Nanobody design against a VapC family toxin

The surface this nanobody covers is a patch of helices and adjoining loops, mixing charged and hydrophobic side chains, on a type II toxin-antitoxin system VapC family toxin from a Thermoproteota archaeon. All structures and outcomes here are computed, and none is measured.

Target sequence: MAGAEVLDTNLLIEGRRGLTTIFNVIEYPPALKGSRILFPRKEDLMRALSISVRLRAVGKPVPAVDMVIAAMRLNRDIGLVTKNRHFLAIKEVEPDLRLELVEEG

Starting nanobody: QVQLQESGGGLVQAGGSLRLSCAASAADFSIYSLGWYRQAPGKERAAAAAAGPNGRTNAADSVKGRFTISRDNAKNTVYLQMNSLKPEDTAVYYCAAFNTRSPDSSYWGQGTQVTVSS

Structure prediction before any mutation:
Amino acid sequence: MAGAEVLDTNLLIEGRRGLTTIFNVIEYPPALKGSRILFPRKEDLMRALSISVRLRAVGKPVPAVDMVIAAMRLNRDIGLVTKNRHFLAIKEVEPDLRLELVEEG
Amino acid sequence: QVQLQESGGGLVQAGGSLRLSCAASAADFSIYSLGWYRQAPGKERAAAAAAGPNGRTNAADSVKGRFTISRDNAKNTVYLQMNSLKPEDTAVYYCAAFNTRSPDSSYWGQGTQVTVSS
């Protein structure tokens, strides 16, 4: 299912269930029941490490979890809608990341 | 092991155009993110534009609409078309290649000087 939407934590809190990540379920444990959960694979962690090396080379480190989230999306060609601006730095070194940055208010 | 060699830099008047090329001497760039970074005197190195192996691109806001990156995987070459050049674009431009599957070191070219006179 190419282009499948992965539910973020706020949609889980609203009661939606479907495909999500382990990180979203960690943020909102009631979603454990009824969700299909993506876990990071070895290849996601290796890509996240590659992203980290690249970001450090240009002086723009970001938190590890953000790099793992990006790698999981990149390896599966799944888009990301977020308000977290750290992903802008990631997109500089991973331009295939399909990113929609949203602002609140 | 990857070696990157830039070409196409030079002196140009404001409003002019240049096309940078970066040839790679490596076996397979199909899993690499390729990009152009620039460093003006006294400033940090900054991204100008990048192209991923899936063909998506990113350009810095300061050059969006003026610079276009493209890649030719068959030739292991990445290009930067620079239009409507401004004196602020004066910098050393570096080609970079990043393996998306491995935490290998970044590969960087030696740089090519672009100078935009007013």

Residues are numbered sequentially along each chain, not by an antibody scheme. At the outset, the binder's CDR2 lies against target P95 and D96, while CDR3 follows the helix from target M46 to R54. Binder S33, in CDR1, hydrogen-bonds to the backbone of target V93, and framework Y37 rests on target V58. Each trial is compared with the template, the best design up to that point.

Trial 1. What N54K/T100P does, basically, is boost predicted binding. In CDR2, K54 keeps the asparagine's backbone hydrogen bond and packing with target D96 and adds a salt bridge to target D77, which binder R56 gives up. In CDR3, P100 lies against target R47 as threonine did, and binder P103 gains contact with target S50. Lysine suits the acidic patch and proline may stiffen the loop, but their contributions cannot be separated. Both enter the template.

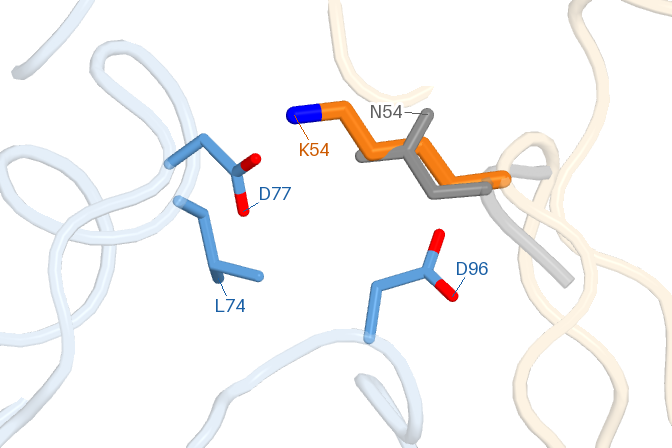
N54K near target L74, D77 and D96, with the old side chain gray, the new one orange and target residues blue. Here and below, any dashes link polar atoms that lie close in one sampled model; some don't hold up in repeat predictions, and the text doesn't count them.

Trial 2. The F98Y/P100K variant is predicted to associate less readily than the template. These CDR3 positions pack against target R54 and R47, respectively, in the template, but the variant cannot be placed reliably. A lysine beside an arginine could be repelled, though the tyrosine may equally be responsible.

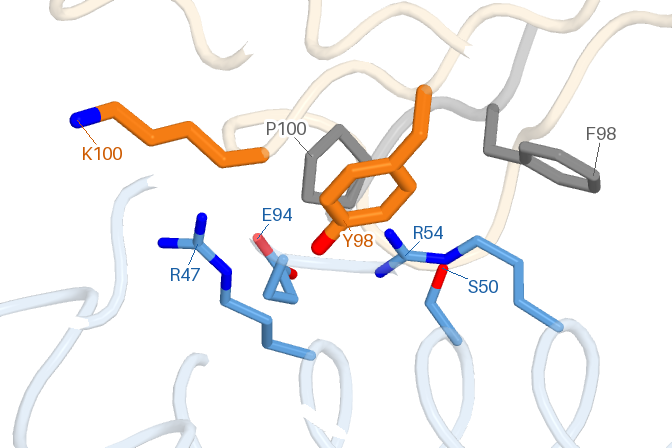
F98Y/P100K with target R47, S50, R54 and E94.

Trial 3. Where S33W/R101Q is made, predicted affinity falls steeply. In the template, binder S33 only grazes target R54 and V93. R101, in CDR3, forms a salt bridge with target E43 and a hydrogen bond with N75, despite the like charge of target R47 nearby. No dependable pose emerges for the variant. Tryptophan may be too bulky, and glutamine cannot keep the salt bridge.

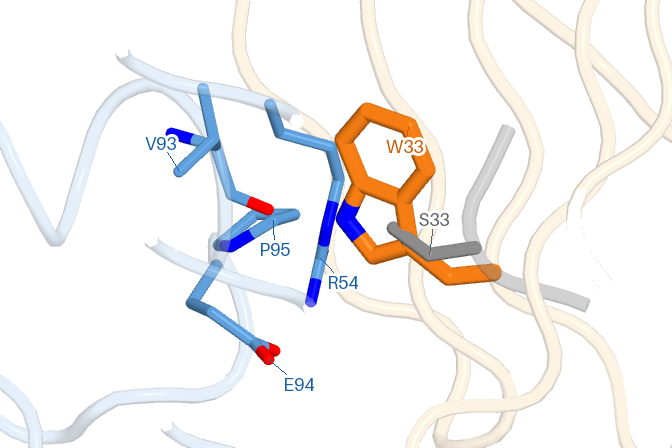
S33W with target R54, V93, E94 and P95.

Trial 4. Consider F98L. Relative to the template, computed affinity is lowered. Leucine still lies against target R54 and also reaches S50, while binder R56 recovers its salt bridge to target D77. These added contacts do not explain the loss, and phenylalanine stays.

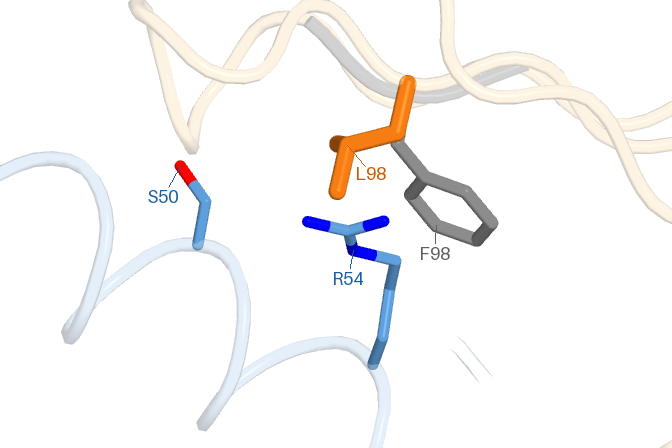
F98L beside target S50 and R54.

Trial 5. After S33N/R56Q, predicted binding is about the same. N33 hydrogen-bonds to target E94 and the V93 backbone, where serine made little contact. In CDR2, Q56 keeps its packing and its own backbone's hydrogen bond with target D96. It loses the arginine's bond to the D96 backbone and the contact with target R98, along with that like-charge pairing. Gains and losses may cancel, and the template stands.

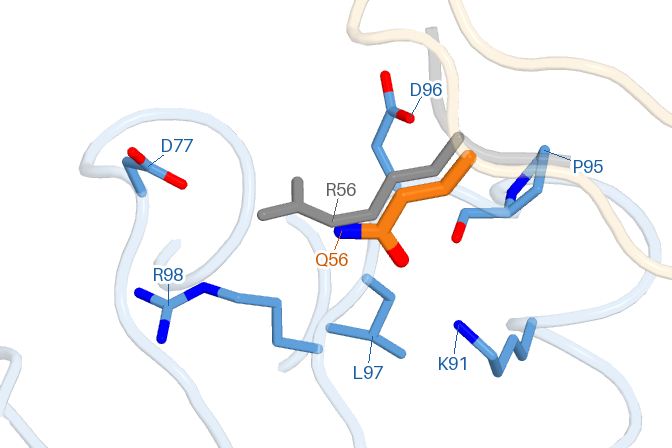
R56Q among target D77, K91, P95, D96, L97 and R98.

Trial 6. What K54Y/R101E does is sharply reduce predicted binding. The variant has no trustworthy pose, but both changes remove a salt bridge from the template: binder K54 to target D77, and binder R101 to target E43. Glutamate also brings a negative charge toward E43. Poorer charge matching is a reasonable inference, though neither change is tested alone.

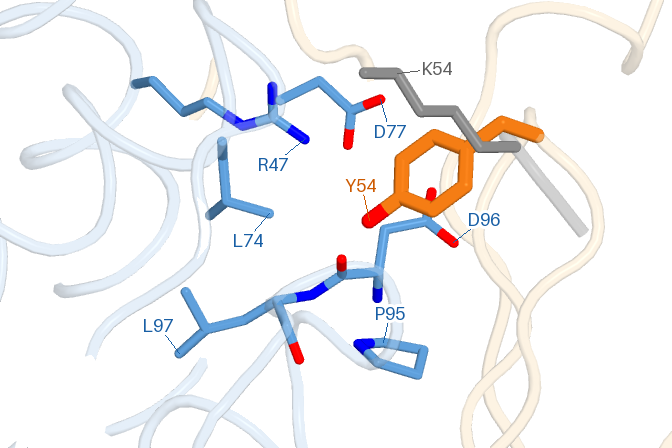
K54Y, laid onto the earlier design's pose, with target R47, L74, D77, P95, D96 and L97.

Trial 7. The P53H/F98I variant is expected to associate far less readily than the template. Binder P53, in CDR2, only brushes target D96, while F98 rests against target R54. The new contacts cannot be read with confidence. Losing proline may loosen the CDR2 turn, or the beta-branched isoleucine may fit poorly where the ring lay.

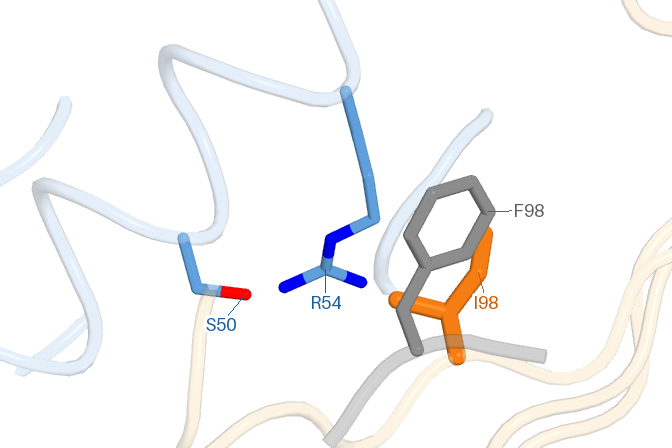
F98I next to target S50 and R54.

Trial 8. With P53Y/P103L, modelled affinity slips. Binder P53 has little direct contact, but P103, in CDR3, sits against target M46, L49 and S50, a largely hydrophobic stretch of helix. Leucine would suit that chemistry, yet the variant finds no reliable pose. Perhaps one or both prolines matter for holding their loops in shape.

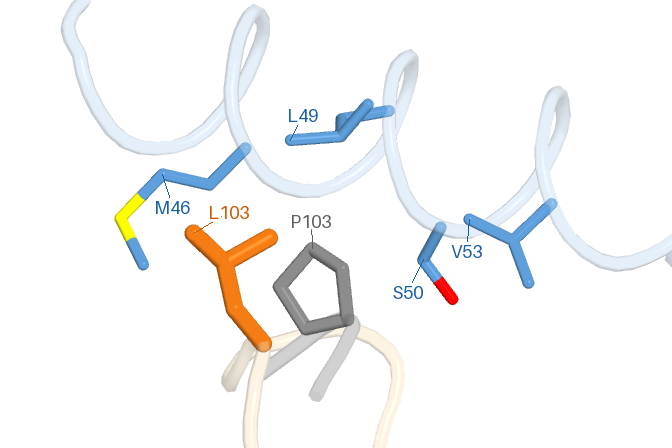
P103L against target M46, L49, S50 and V53.

Trial 9. Consider G52R/F98Y. Predicted affinity is greatly lowered, and the binder's placement becomes uncertain. In the template, G52 of CDR2 skims target P95 and D96, and F98 contacts target R54. Arginine might be expected to suit the nearby aspartate, but a glycine this close to the target may leave no room for it. The tyrosine could also contribute.

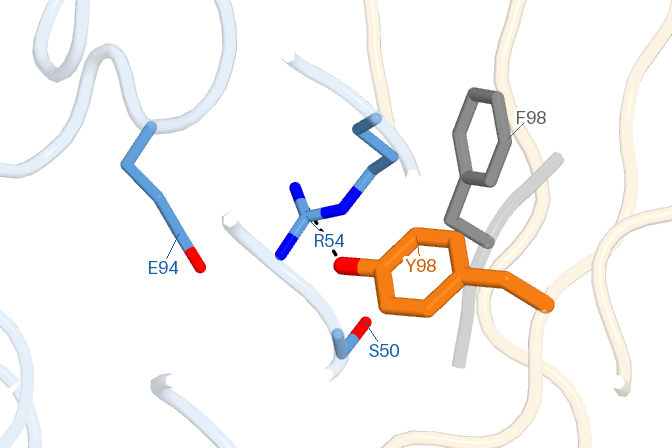
F98Y with target S50, R54 and E94.

Trial 10. Binding after G52D/F98Y is computed to be much weaker, again without a credible pose. The same template contacts are at stake, this time with an acid near target D96. Opposite charges at binder position 52 fare similarly, which suggests a problem of space or backbone shape, although both variants also carry F98Y.

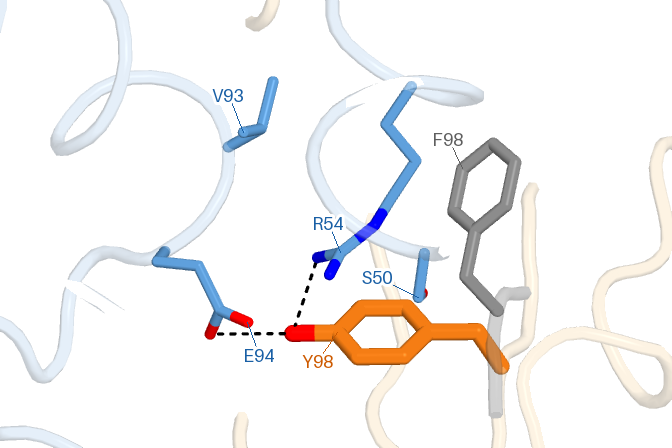
F98Y with target S50, R54, V93 and E94.

Trial 11. What R56E does is reduce predicted binding. Glutamate keeps the backbone hydrogen bond and packing with target D96 and adds contact with P95, but loses the arginine's bond to the D96 backbone and its contact with target R98. Glutamine lost these too in trial 5 without a net cost, albeit alongside S33N. The likelier trouble is therefore negative charge near target D77 and D96.

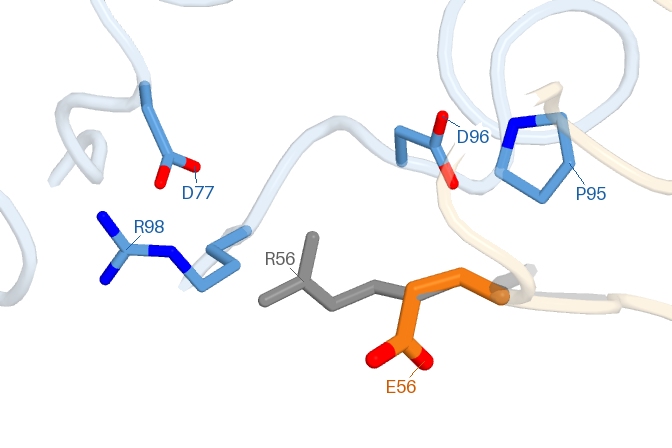
R56E near target D77, P95, D96 and R98.

Trial 12. The S33T variant is predicted to associate more readily than the template. Where serine hardly reached target R54 and V93, threonine packs against target P95, and binder N58 gains contact with target K91. The extra methyl group plausibly fills a small gap beside the proline ring. This single change is carried forward.

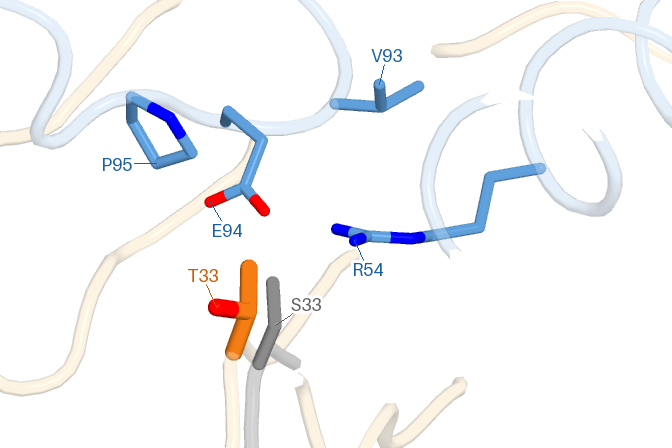
S33T with target R54, V93, E94 and P95.

Trial 13. Where N99H/R101Y is made, computed affinity climbs. In CDR3, N99 only brushed target S50, whereas H99 hydrogen-bonds to it through the backbone. R101 has no persistent contact in the current template, but Y101 lies against target E43, R47 and N75 and hydrogen-bonds to N75. Binder P100 loses its contact with R47. An uncharged ring may suit this mixed-charge surface, though the credit belongs to the pair. Both join the template.

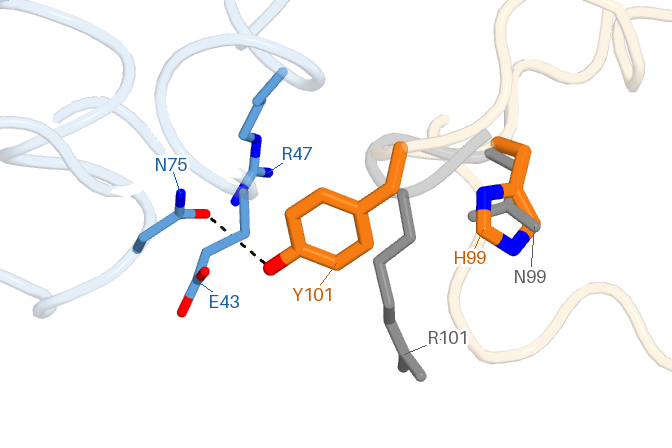
N99H/R101Y with target E43, R47 and N75.

Trial 14. Consider G52K/H99N. Expected affinity drops far below the template's, and no reliable pose is found. The changes put a long side chain beside target P95 and D96 and undo the histidine whose backbone bonds to target S50. Every replacement of binder G52 so far accompanies a large loss, consistent with crowding, but always with a second change.

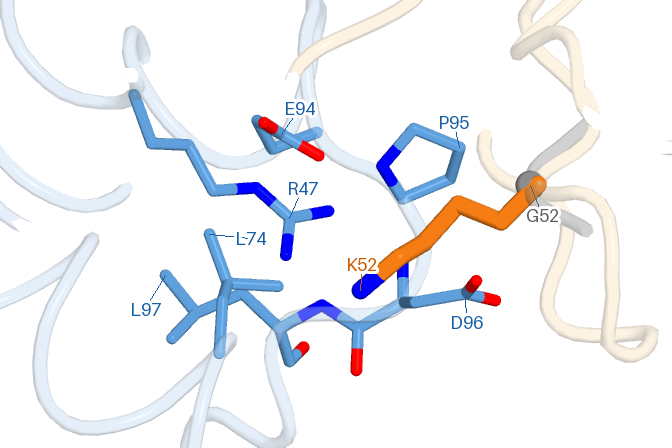
G52K, laid onto the earlier design's pose, with target R47, L74, E94, P95, D96 and L97.

Trial 15. Predicted binding after F98Y is reduced. Tyrosine packs against target R54 just as phenylalanine does, so the contacts offer no explanation. The hydroxyl may be awkward to accommodate. This isolated result suggests that F98Y bears some of the cost in trials 2, 9 and 10, though the template has since changed.

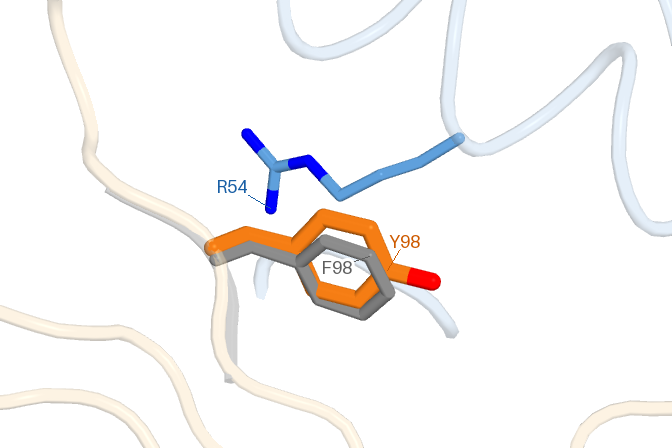
F98Y beside target R54.

Trial 16. What F98L/S102Y does is boost predicted binding. L98 keeps the packing against target R54 and adds a backbone hydrogen bond to it. In CDR3, S102 had no lasting contact, while Y102 packs on target M46, a good partner for an aromatic ring. Binder H99 gains a backbone bond to target R54, Y101 reaches target M46, and P103 reaches target V53. Since F98L alone was unfavorable in trial 4, leucine's value may depend on Y102 or on the intervening changes. Both are carried forward.

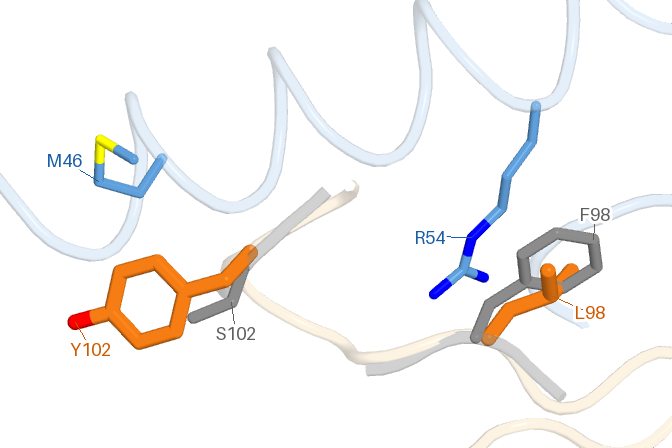
F98L/S102Y with target M46 and R54.

Trial 17. The D104E/S105E variant is predicted to associate about as readily as the template. Neither CDR3 position makes a sustained contact with the target before or after, so the added length and charge probably face solvent. The template is retained.

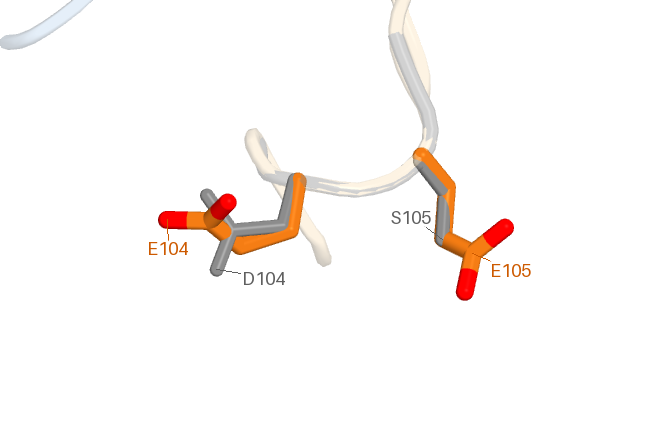
D104E/S105E, with no target residue close enough to be drawn.

The best design overall is that of trial 16, carrying S33T/N54K/F98L/N99H/T100P/R101Y/S102Y. Its interface is modelled with confidence, and its predicted binding is far better than that of the start.

Final nanobody: QVQLQESGGGLVQAGGSLRLSCAASAADFSIYTLGWYRQAPGKERAAAAAAGPKGRTNAADSVKGRFTISRDNAKNTVYLQMNSLKPEDTAVYYCAALHPYYPDSSYWGQGTQVTVSS

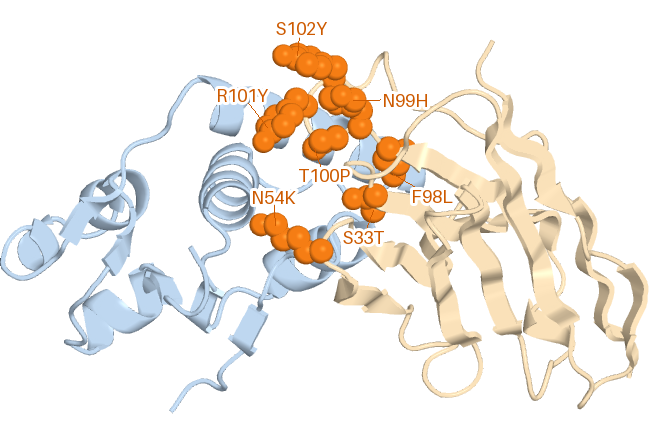
The whole final complex, with the target pale blue, the binder pale orange and side chains that differ from the start as orange spheres.

On the target's loops, the predictions favor positive charge at binder positions 54 and 56, where lysine and arginine both pair with target D77 and make backbone hydrogen bonds to D96. They favor a small threonine at binder position 33, joining A50 and N58 around target P95, while binder Y37 covers target V58.

Along the helices, they favor a closely fitted CDR3: L98 and H99 with backbone bonds to target R54 and, for H99, S50; tyrosines at 101 and 102 covering target E43, M46, R47 and N75; and P103 against target L49, S50 and V53. Leucine at 98 is favored only in this company.

The predictions argue against glutamate at binder position 56 and tyrosine at 98. Less firmly, because the changes came in pairs, they discourage replacing binder G52, P53 or P103, or putting tryptophan at 33, lysine at 100, or glutamine or glutamate at 101. Glutamates at 104 and 105 make little predicted difference.